Side-chain replacements in a nanobody against a Clostridium sigma factor

Target sequence: MDKEIYSLIKKRSEKGMELLINEYAPLIKAIVKKHLYNFPQYHEECINDVYLKIWNNITSFDKEKNILKNWIAAIAKYRAIDYKRKYLKTLEHINVKLEM

Starting binder sequence: QVQLVESGGGVVQPGRSLRLSCAASGSISSIKGVGWYRQAPGKQRELVASISIKYGITNYADSVKGRFTISRDNSKNTMYLQMNSLKPEDTAVYYCYASRRLLIQEPRDDPNSYWGQGTQVTVSS

Here is the predicted structure of the unmutated complex.
Amino acid sequence: MDKEIYSLIKKRSEKGMELLINEYAPLIKAIVKKHLYNFPQYHEECINDVYLKIWNNITSFDKEKNILKNWIAAIAKYRAIDYKRKYLKTLEHINVKLEM
Amino acid sequence: QVQLVESGGGVVQPGRSLRLSCAASGSISSIKGVGWYRQAPGKQRELVASISIKYGITNYADSVKGRFTISRDNSKNTMYLQMNSLKPEDTAVYYCYASRRLLIQEPRDDPNSYWGQGTQVTVSS
């Protein structure tokens, strides 16, 4: 399954993304919910960004050095952490503005 | 053949909202992704927002994130773009776009693509 997913996405076949979503949507959702639990309103946006990052960056995956599942999990984790940092920073800016 | 009809454009003051609508008709069973592009005078047409029909995967231009929301009503074959906190920089002709491709990120003028006629959005004091 992972070999087929990788091969199809590398060939720019969107069938590969459909297979990836069917196989990995629960994993991606779980990781995003874990790392971005304070901002549930941004879970869907973050999950969608994970899919786009996978599609756009499949050539960065090295099948000789990594397992596709682990690479997907890392993207999901880092995207969720980046979203958390972005919206914590935005929240701090709004609070400073309101107190002025 | 796929026909796309936009509505909802107009002239508004900065900070106000508009909602664009796009109704799709014709042989739409092959369409996997829909979205909105815009083109300001003298600039290239750029993606604003897109959504995949089956999976709901969204993509937004950085300049509109947090302000614009794309949505769909499957029962009406209609797509919407809610545009909040409009800025003068949002002034453009907005085009409804449909594609046989699942993921929409860059403008394409190819056999997989269908375009609406465009609707003007003008944001000025």

The target is a Sigma-70 family RNA polymerase sigma factor from Clostridium, possibly a single domain of it. The site is mostly helical. It combines hydrophobic residues (M17, I21, Y51, L52, W55) with glutamates (E14, E18, E44, E45), asparagines (N22, N48, N56) and a loop residue, R12.

The binder is a 125-residue nanobody, numbered sequentially rather than by an antibody scheme. At the start, its CDR2 loop meets target E18, I21, N48, Y51 and L52, while CDR3 meets target E14, L52, W55 and N56. All structures and binding effects described here come from prediction, with no laboratory measurement behind them.

Trial 1. G to L at position 56 with I to V at position 57, both in CDR2, is likely a setback for predicted binding. The backbone of binder G56 hydrogen bonds to target N48, and binder I57 rests against target I21, N48, Y51 and L52. The variant cannot be placed reliably on the target. Added bulk at 56 or a shorter side chain at 57 could be responsible, and the starting design stays.

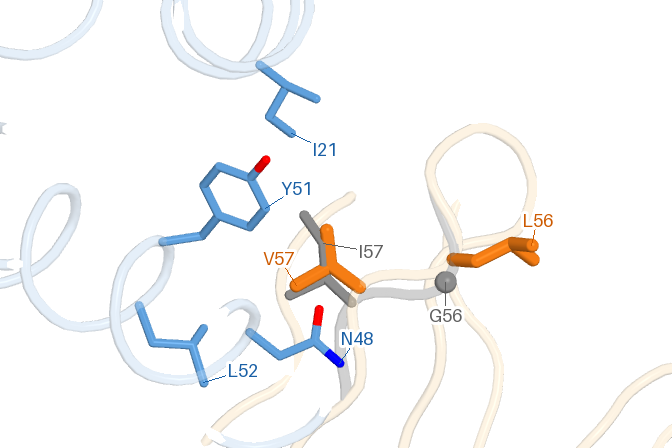
G to L at 56 and I to V at 57, with old side chains in gray, new ones in orange, and target I21, N48, Y51 and L52 in blue. In every panel, a dashed line is a polar contact in that particular model; the text counts only contacts that most of the models share.

Trial 2. If L to M at position 102 is engineered into CDR3, the target is expected to find the binder a tighter partner. Binder L102 touches target E14 and hydrogen bonds to it through the backbone. Methionine keeps both interactions and also reaches target M17 and E18, probably because its longer, unbranched chain can lie along the helix. M102 is carried forward.

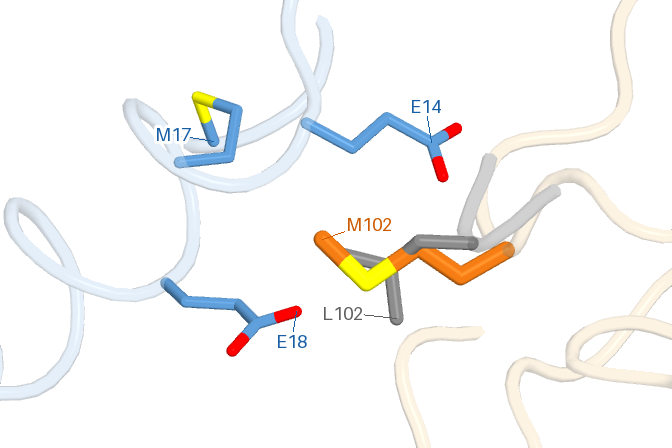
L to M at 102, beside target E14, M17 and E18.

Trial 3. Here is what Y to I at position 55 with I to G at position 57 does to this binder: it sharply lowers predicted affinity. In the best design so far, binder Y55 hydrogen bonds to target E18 and lies against E18 and I21, while binder I57 contacts target N48 and Y51. No dependable binding arrangement emerges for the variant. Losing a ring and a whole side chain together plausibly leaves CDR2 too little surface to offer.

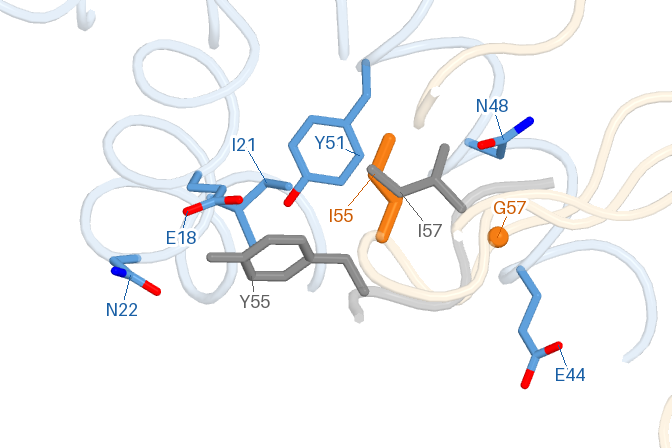
Y to I at 55 and I to G at 57, with target E18, I21, N22, E44, N48 and Y51.

Trial 4. The model suggests that T to L at position 58, in CDR2, greatly hinders recognition of the target. Binder T58 hydrogen bonds to target N48. Leucine touches target E44 and N48 but makes no such bond, and its nonpolar contact appears to be poor compensation.

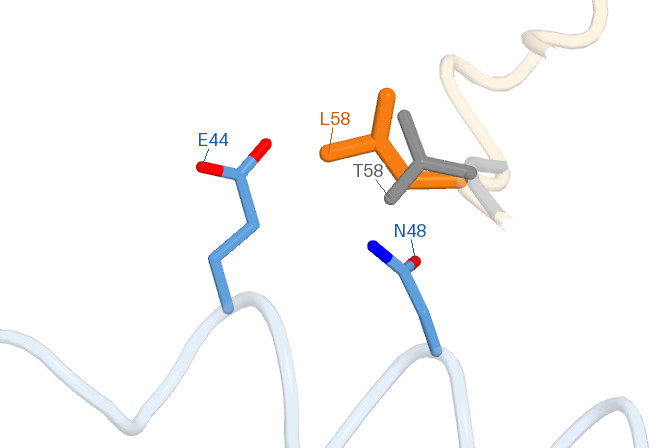
T to L at 58, beside target E44 and N48.

Trial 5. If L to F at position 103 is introduced into CDR3, binding is predicted to weaken. Binder L103 sits against target W55, with its backbone hydrogen bonded to target E14. Phenylalanine keeps these and adds contact with target E14, M17 and L52, but binder M102 loses touch with target E18. The ring may win its extra contacts at the cost of the loop's overall fit.

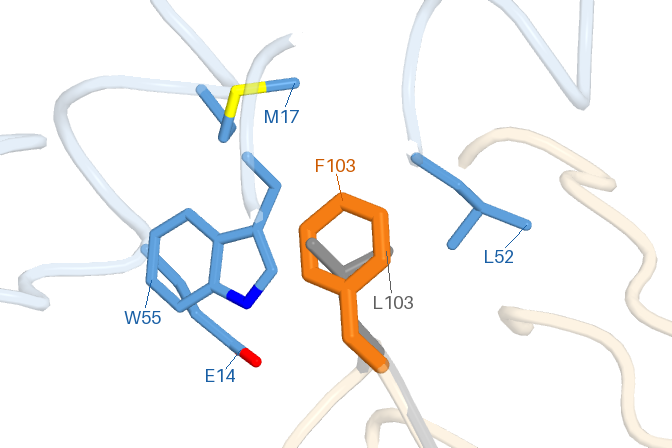
L to F at 103, among target E14, M17, L52 and W55.

Trial 6. Y to W at position 55 with I to V at position 57 is likely a major setback for predicted binding. Binder Y55 engages target E18 and I21, and binder I57 engages target N48 and Y51. The variant's position on the target is too uncertain to assign new contacts, and this trial alone cannot separate the two replacements.

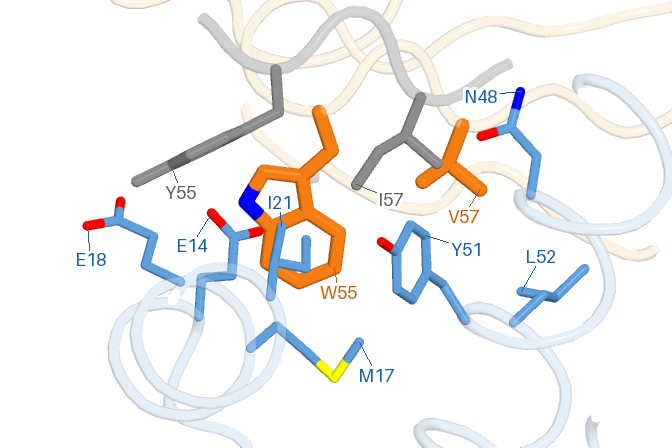
Y to W at 55 and I to V at 57, with target residues including E18, I21, N48 and Y51.

Trial 7. With M to R at position 102 engineered in, the target is expected to find this binder a much looser partner. Binder M102 lies across target E14, M17 and E18, whereas the arginine variant has no trustworthy placement. A positive charge might seem suited to the two glutamates, but the spot may depend more on nonpolar contact with M17 and the glutamates' carbon stems.

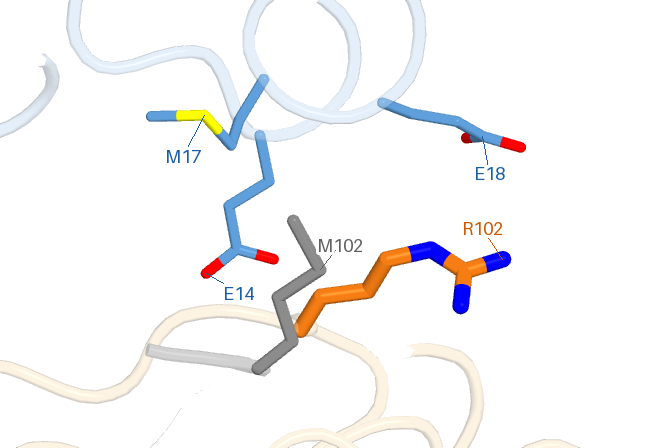
M to R at 102, beside target E14, M17 and E18.

Trial 8. As for M to K at position 102, it steeply lowers computed affinity. Again, a defined fit against target E14, M17 and E18 gives way to an uncertain complex. Lysine is unbranched and flexible like methionine, so the charge it shares with arginine is the more probable difficulty. M102 stays.

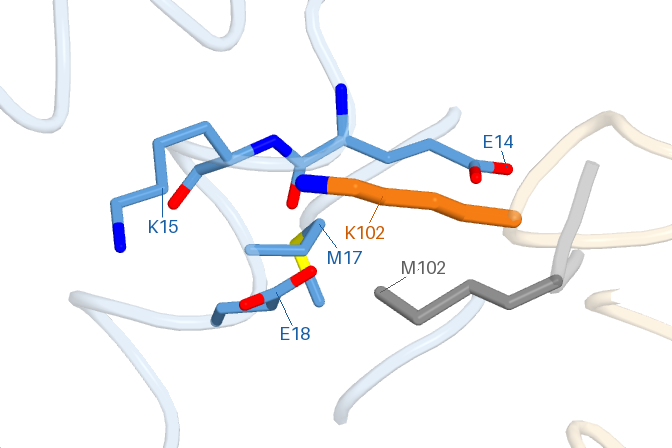
M to K at 102, with the variant laid onto the earlier design's pose near target E14, K15, M17 and E18.

Trial 9. Modelling suggests that L to Q at position 103 strongly hinders recognition of the target. Binder L103 offers a hydrophobic surface to target W55, and with glutamine the binder finds no convincing seat. A polar amide is presumably costly to strip of water beside that ring.

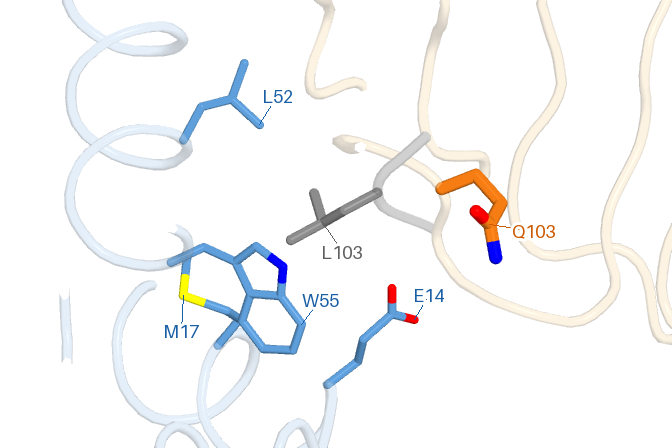
L to Q at 103, with the variant overlaid on the earlier design's pose near target E14, M17, L52 and W55.

Trial 10. If N to I at position 59 and R to H at position 100 are introduced together, binding is predicted to improve. Binder position 59, in CDR2, contacts target L52 before and after, while position 100, in CDR3, only grazes target E14 in either form. Isoleucine is a natural hydrophobic partner for leucine, but the unchanged contacts do not show which replacement matters. Both join M102 in the best design so far.

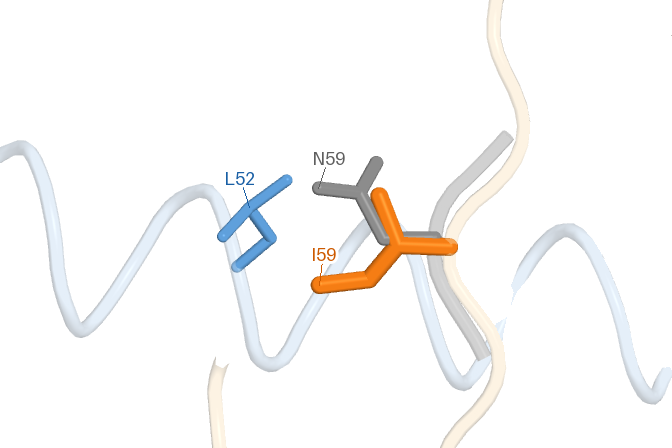
N to I at 59, beside target L52.

Trial 11. L to Y at position 103 is likely a severe setback for modelled binding. Leucine holds CDR3 against target E14 and W55, while the tyrosine variant yields no reliable complex. Tyrosine combines a large ring with a polar group, so the results at this position suggest a preference for a moderately sized, wholly nonpolar side chain.

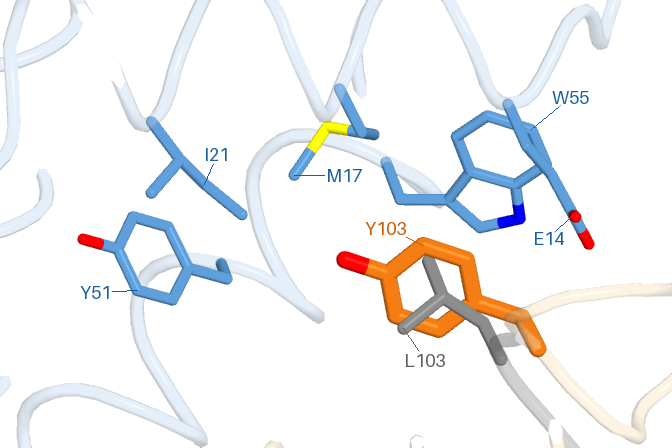
L to Y at 103, among target E14, M17, I21, Y51 and W55.

Trial 12. If K to L at position 54 and G to V at position 56 are built into CDR2, the target is predicted to find the binder a far looser partner. Binder K54 only brushes target E18, and leucine makes no consistent contact. Binder position 56 now just skims target E44 and N48, as either glycine or valine. Between them, binder Y55 loses its hydrogen bond to target E18. This may signal a distorted loop, since valine cannot adopt many of the backbone angles open to glycine, though neither replacement is tested alone.

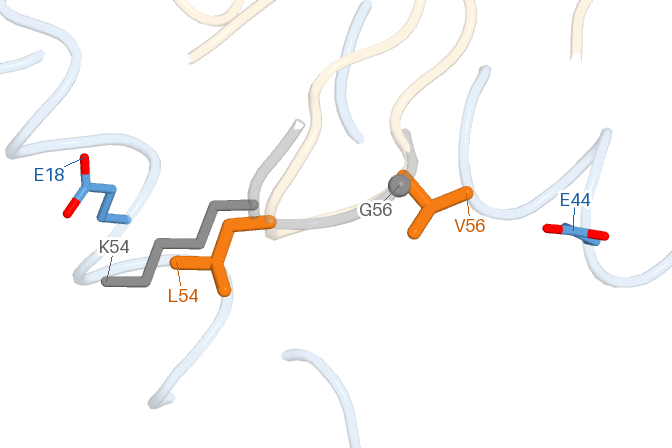
K to L at 54 and G to V at 56, with target E18 and E44.

Trial 13. Here is the effect of R to S at position 101, in CDR3: it lowers predicted affinity. Binder R101 lies against target E14, forms a salt bridge with it, and hydrogen bonds to the backbone of target R12. Serine hardly reaches E14 and seems to lack both the length and the charge for this role.

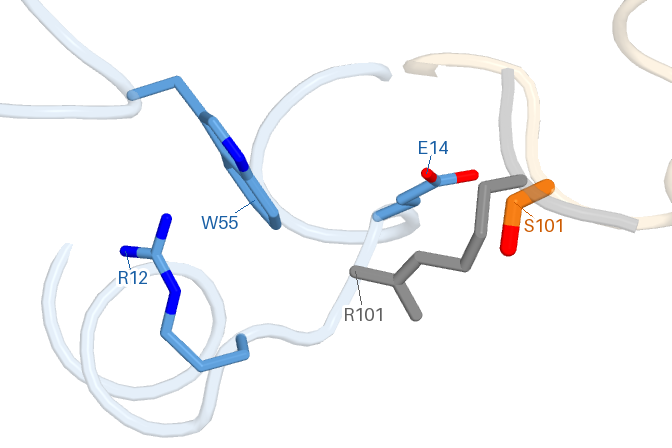
R to S at 101, with target R12, E14 and W55.

Trial 14. The model suggests that T to F at position 58 enhances recognition of the target. At this stage binder T58 hydrogen bonds to target N48 through both side chain and backbone. Phenylalanine keeps the backbone bond and spreads over target E44, E45 and N48, a broad contact that may outweigh the lost hydroxyl. Elsewhere, binder K32 in CDR1 gains a salt bridge to target E18, binder L103 gains packing against target E14, and binder I57 trades target N48 for L52. F58 is carried forward.

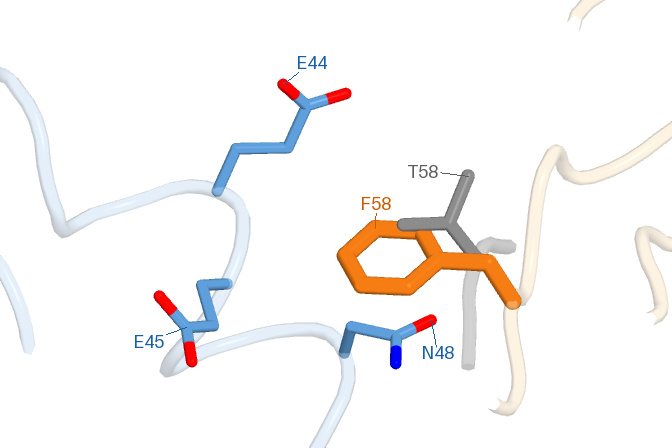
T to F at 58, beside target E44, E45 and N48.

Trial 15. If F to S at position 58 is introduced, binding is expected to weaken. The ring's contacts and the backbone bond to target N48 disappear, leaving serine in faint touch with target N48 and L52. Binder M102 regains target M17, while binder L103 loses its packing against target E14. A hydroxyl alone is apparently insufficient: threonine and phenylalanine both sustain a hydrogen bond to N48, whereas serine and leucine do not.

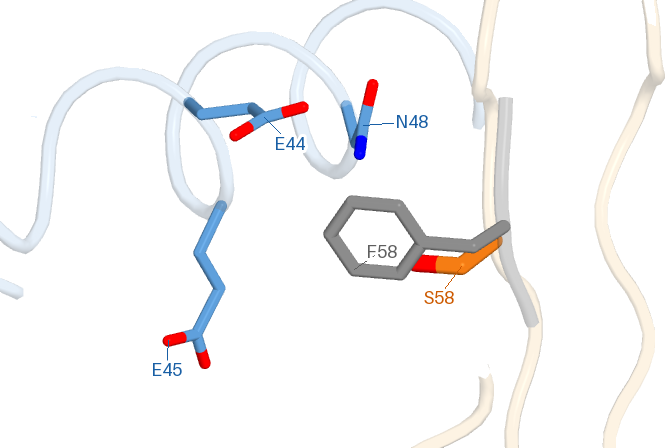
F to S at 58, beside target E44, E45 and N48.

Trial 16. Y to W at position 55 is likely a wash for predicted binding. Tryptophan still covers target E18 and I21 and adds N22, but lacks tyrosine's hydrogen bond to E18. Binder R101 recovers its bonds to target R12 and E14, and binder M102 reaches target M17, while binder K32 loses its salt bridge and binder L103 its packing against E14. Gains and losses seem to cancel, and Y55 stays. This casts suspicion on V57 in trial 6, although the surrounding design has since changed.

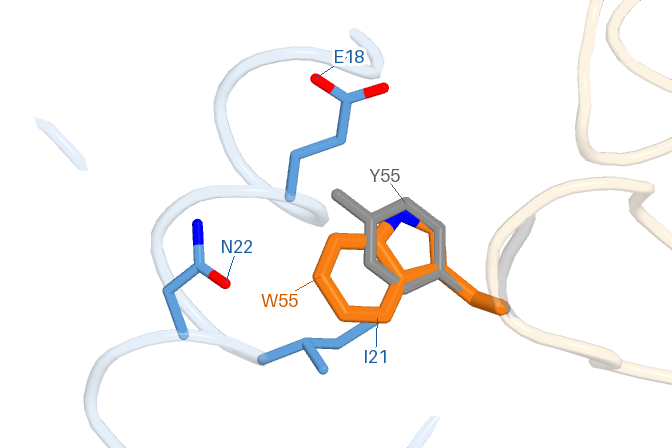
Y to W at 55, beside target E18, I21 and N22.

The best design overall comes from trial 14 and carries F58, I59, H100 and M102. It is predicted to bind far better than the start, and its interface is modelled with confidence.

Final binder sequence: QVQLVESGGGVVQPGRSLRLSCAASGSISSIKGVGWYRQAPGKQRELVASISIKYGIFIYADSVKGRFTISRDNSKNTMYLQMNSLKPEDTAVYYCYASHRMLIQEPRDDPNSYWGQGTQVTVSS

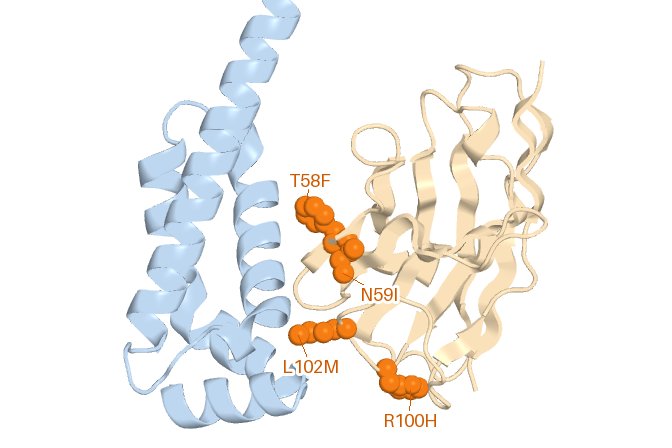
The whole final complex, with the target in pale blue, the binder in pale orange, and side chains that differ from the start as orange spheres.

Against this target, the predictions favor hydrophobic packing from two loops, supported by polar contacts. In CDR2, they favor an aromatic residue at 55 against target E18 and I21, isoleucine at 57 against target Y51 and L52, and phenylalanine at 58 across target E44, E45 and N48, with its backbone bonded to N48. Binder I59, against target L52, is supported only as a pair with H100. In CDR3, they favor arginine at 101 near target E14, methionine at 102 along target E14 and E18, and leucine at 103 on target W55, with the backbones of 102 and 103 bonded to E14. Binder K32 and Q105, never varied, add polar links to target E18 and N56 respectively.

The predictions disfavor positive charge at binder position 102 despite the nearby glutamates, aromatic or polar residues at 103, serine at 101, and leucine or serine at 58. Every paired replacement that enlarges G56 or shrinks I57 also fares worse, so keeping those two binder residues is the cautious choice.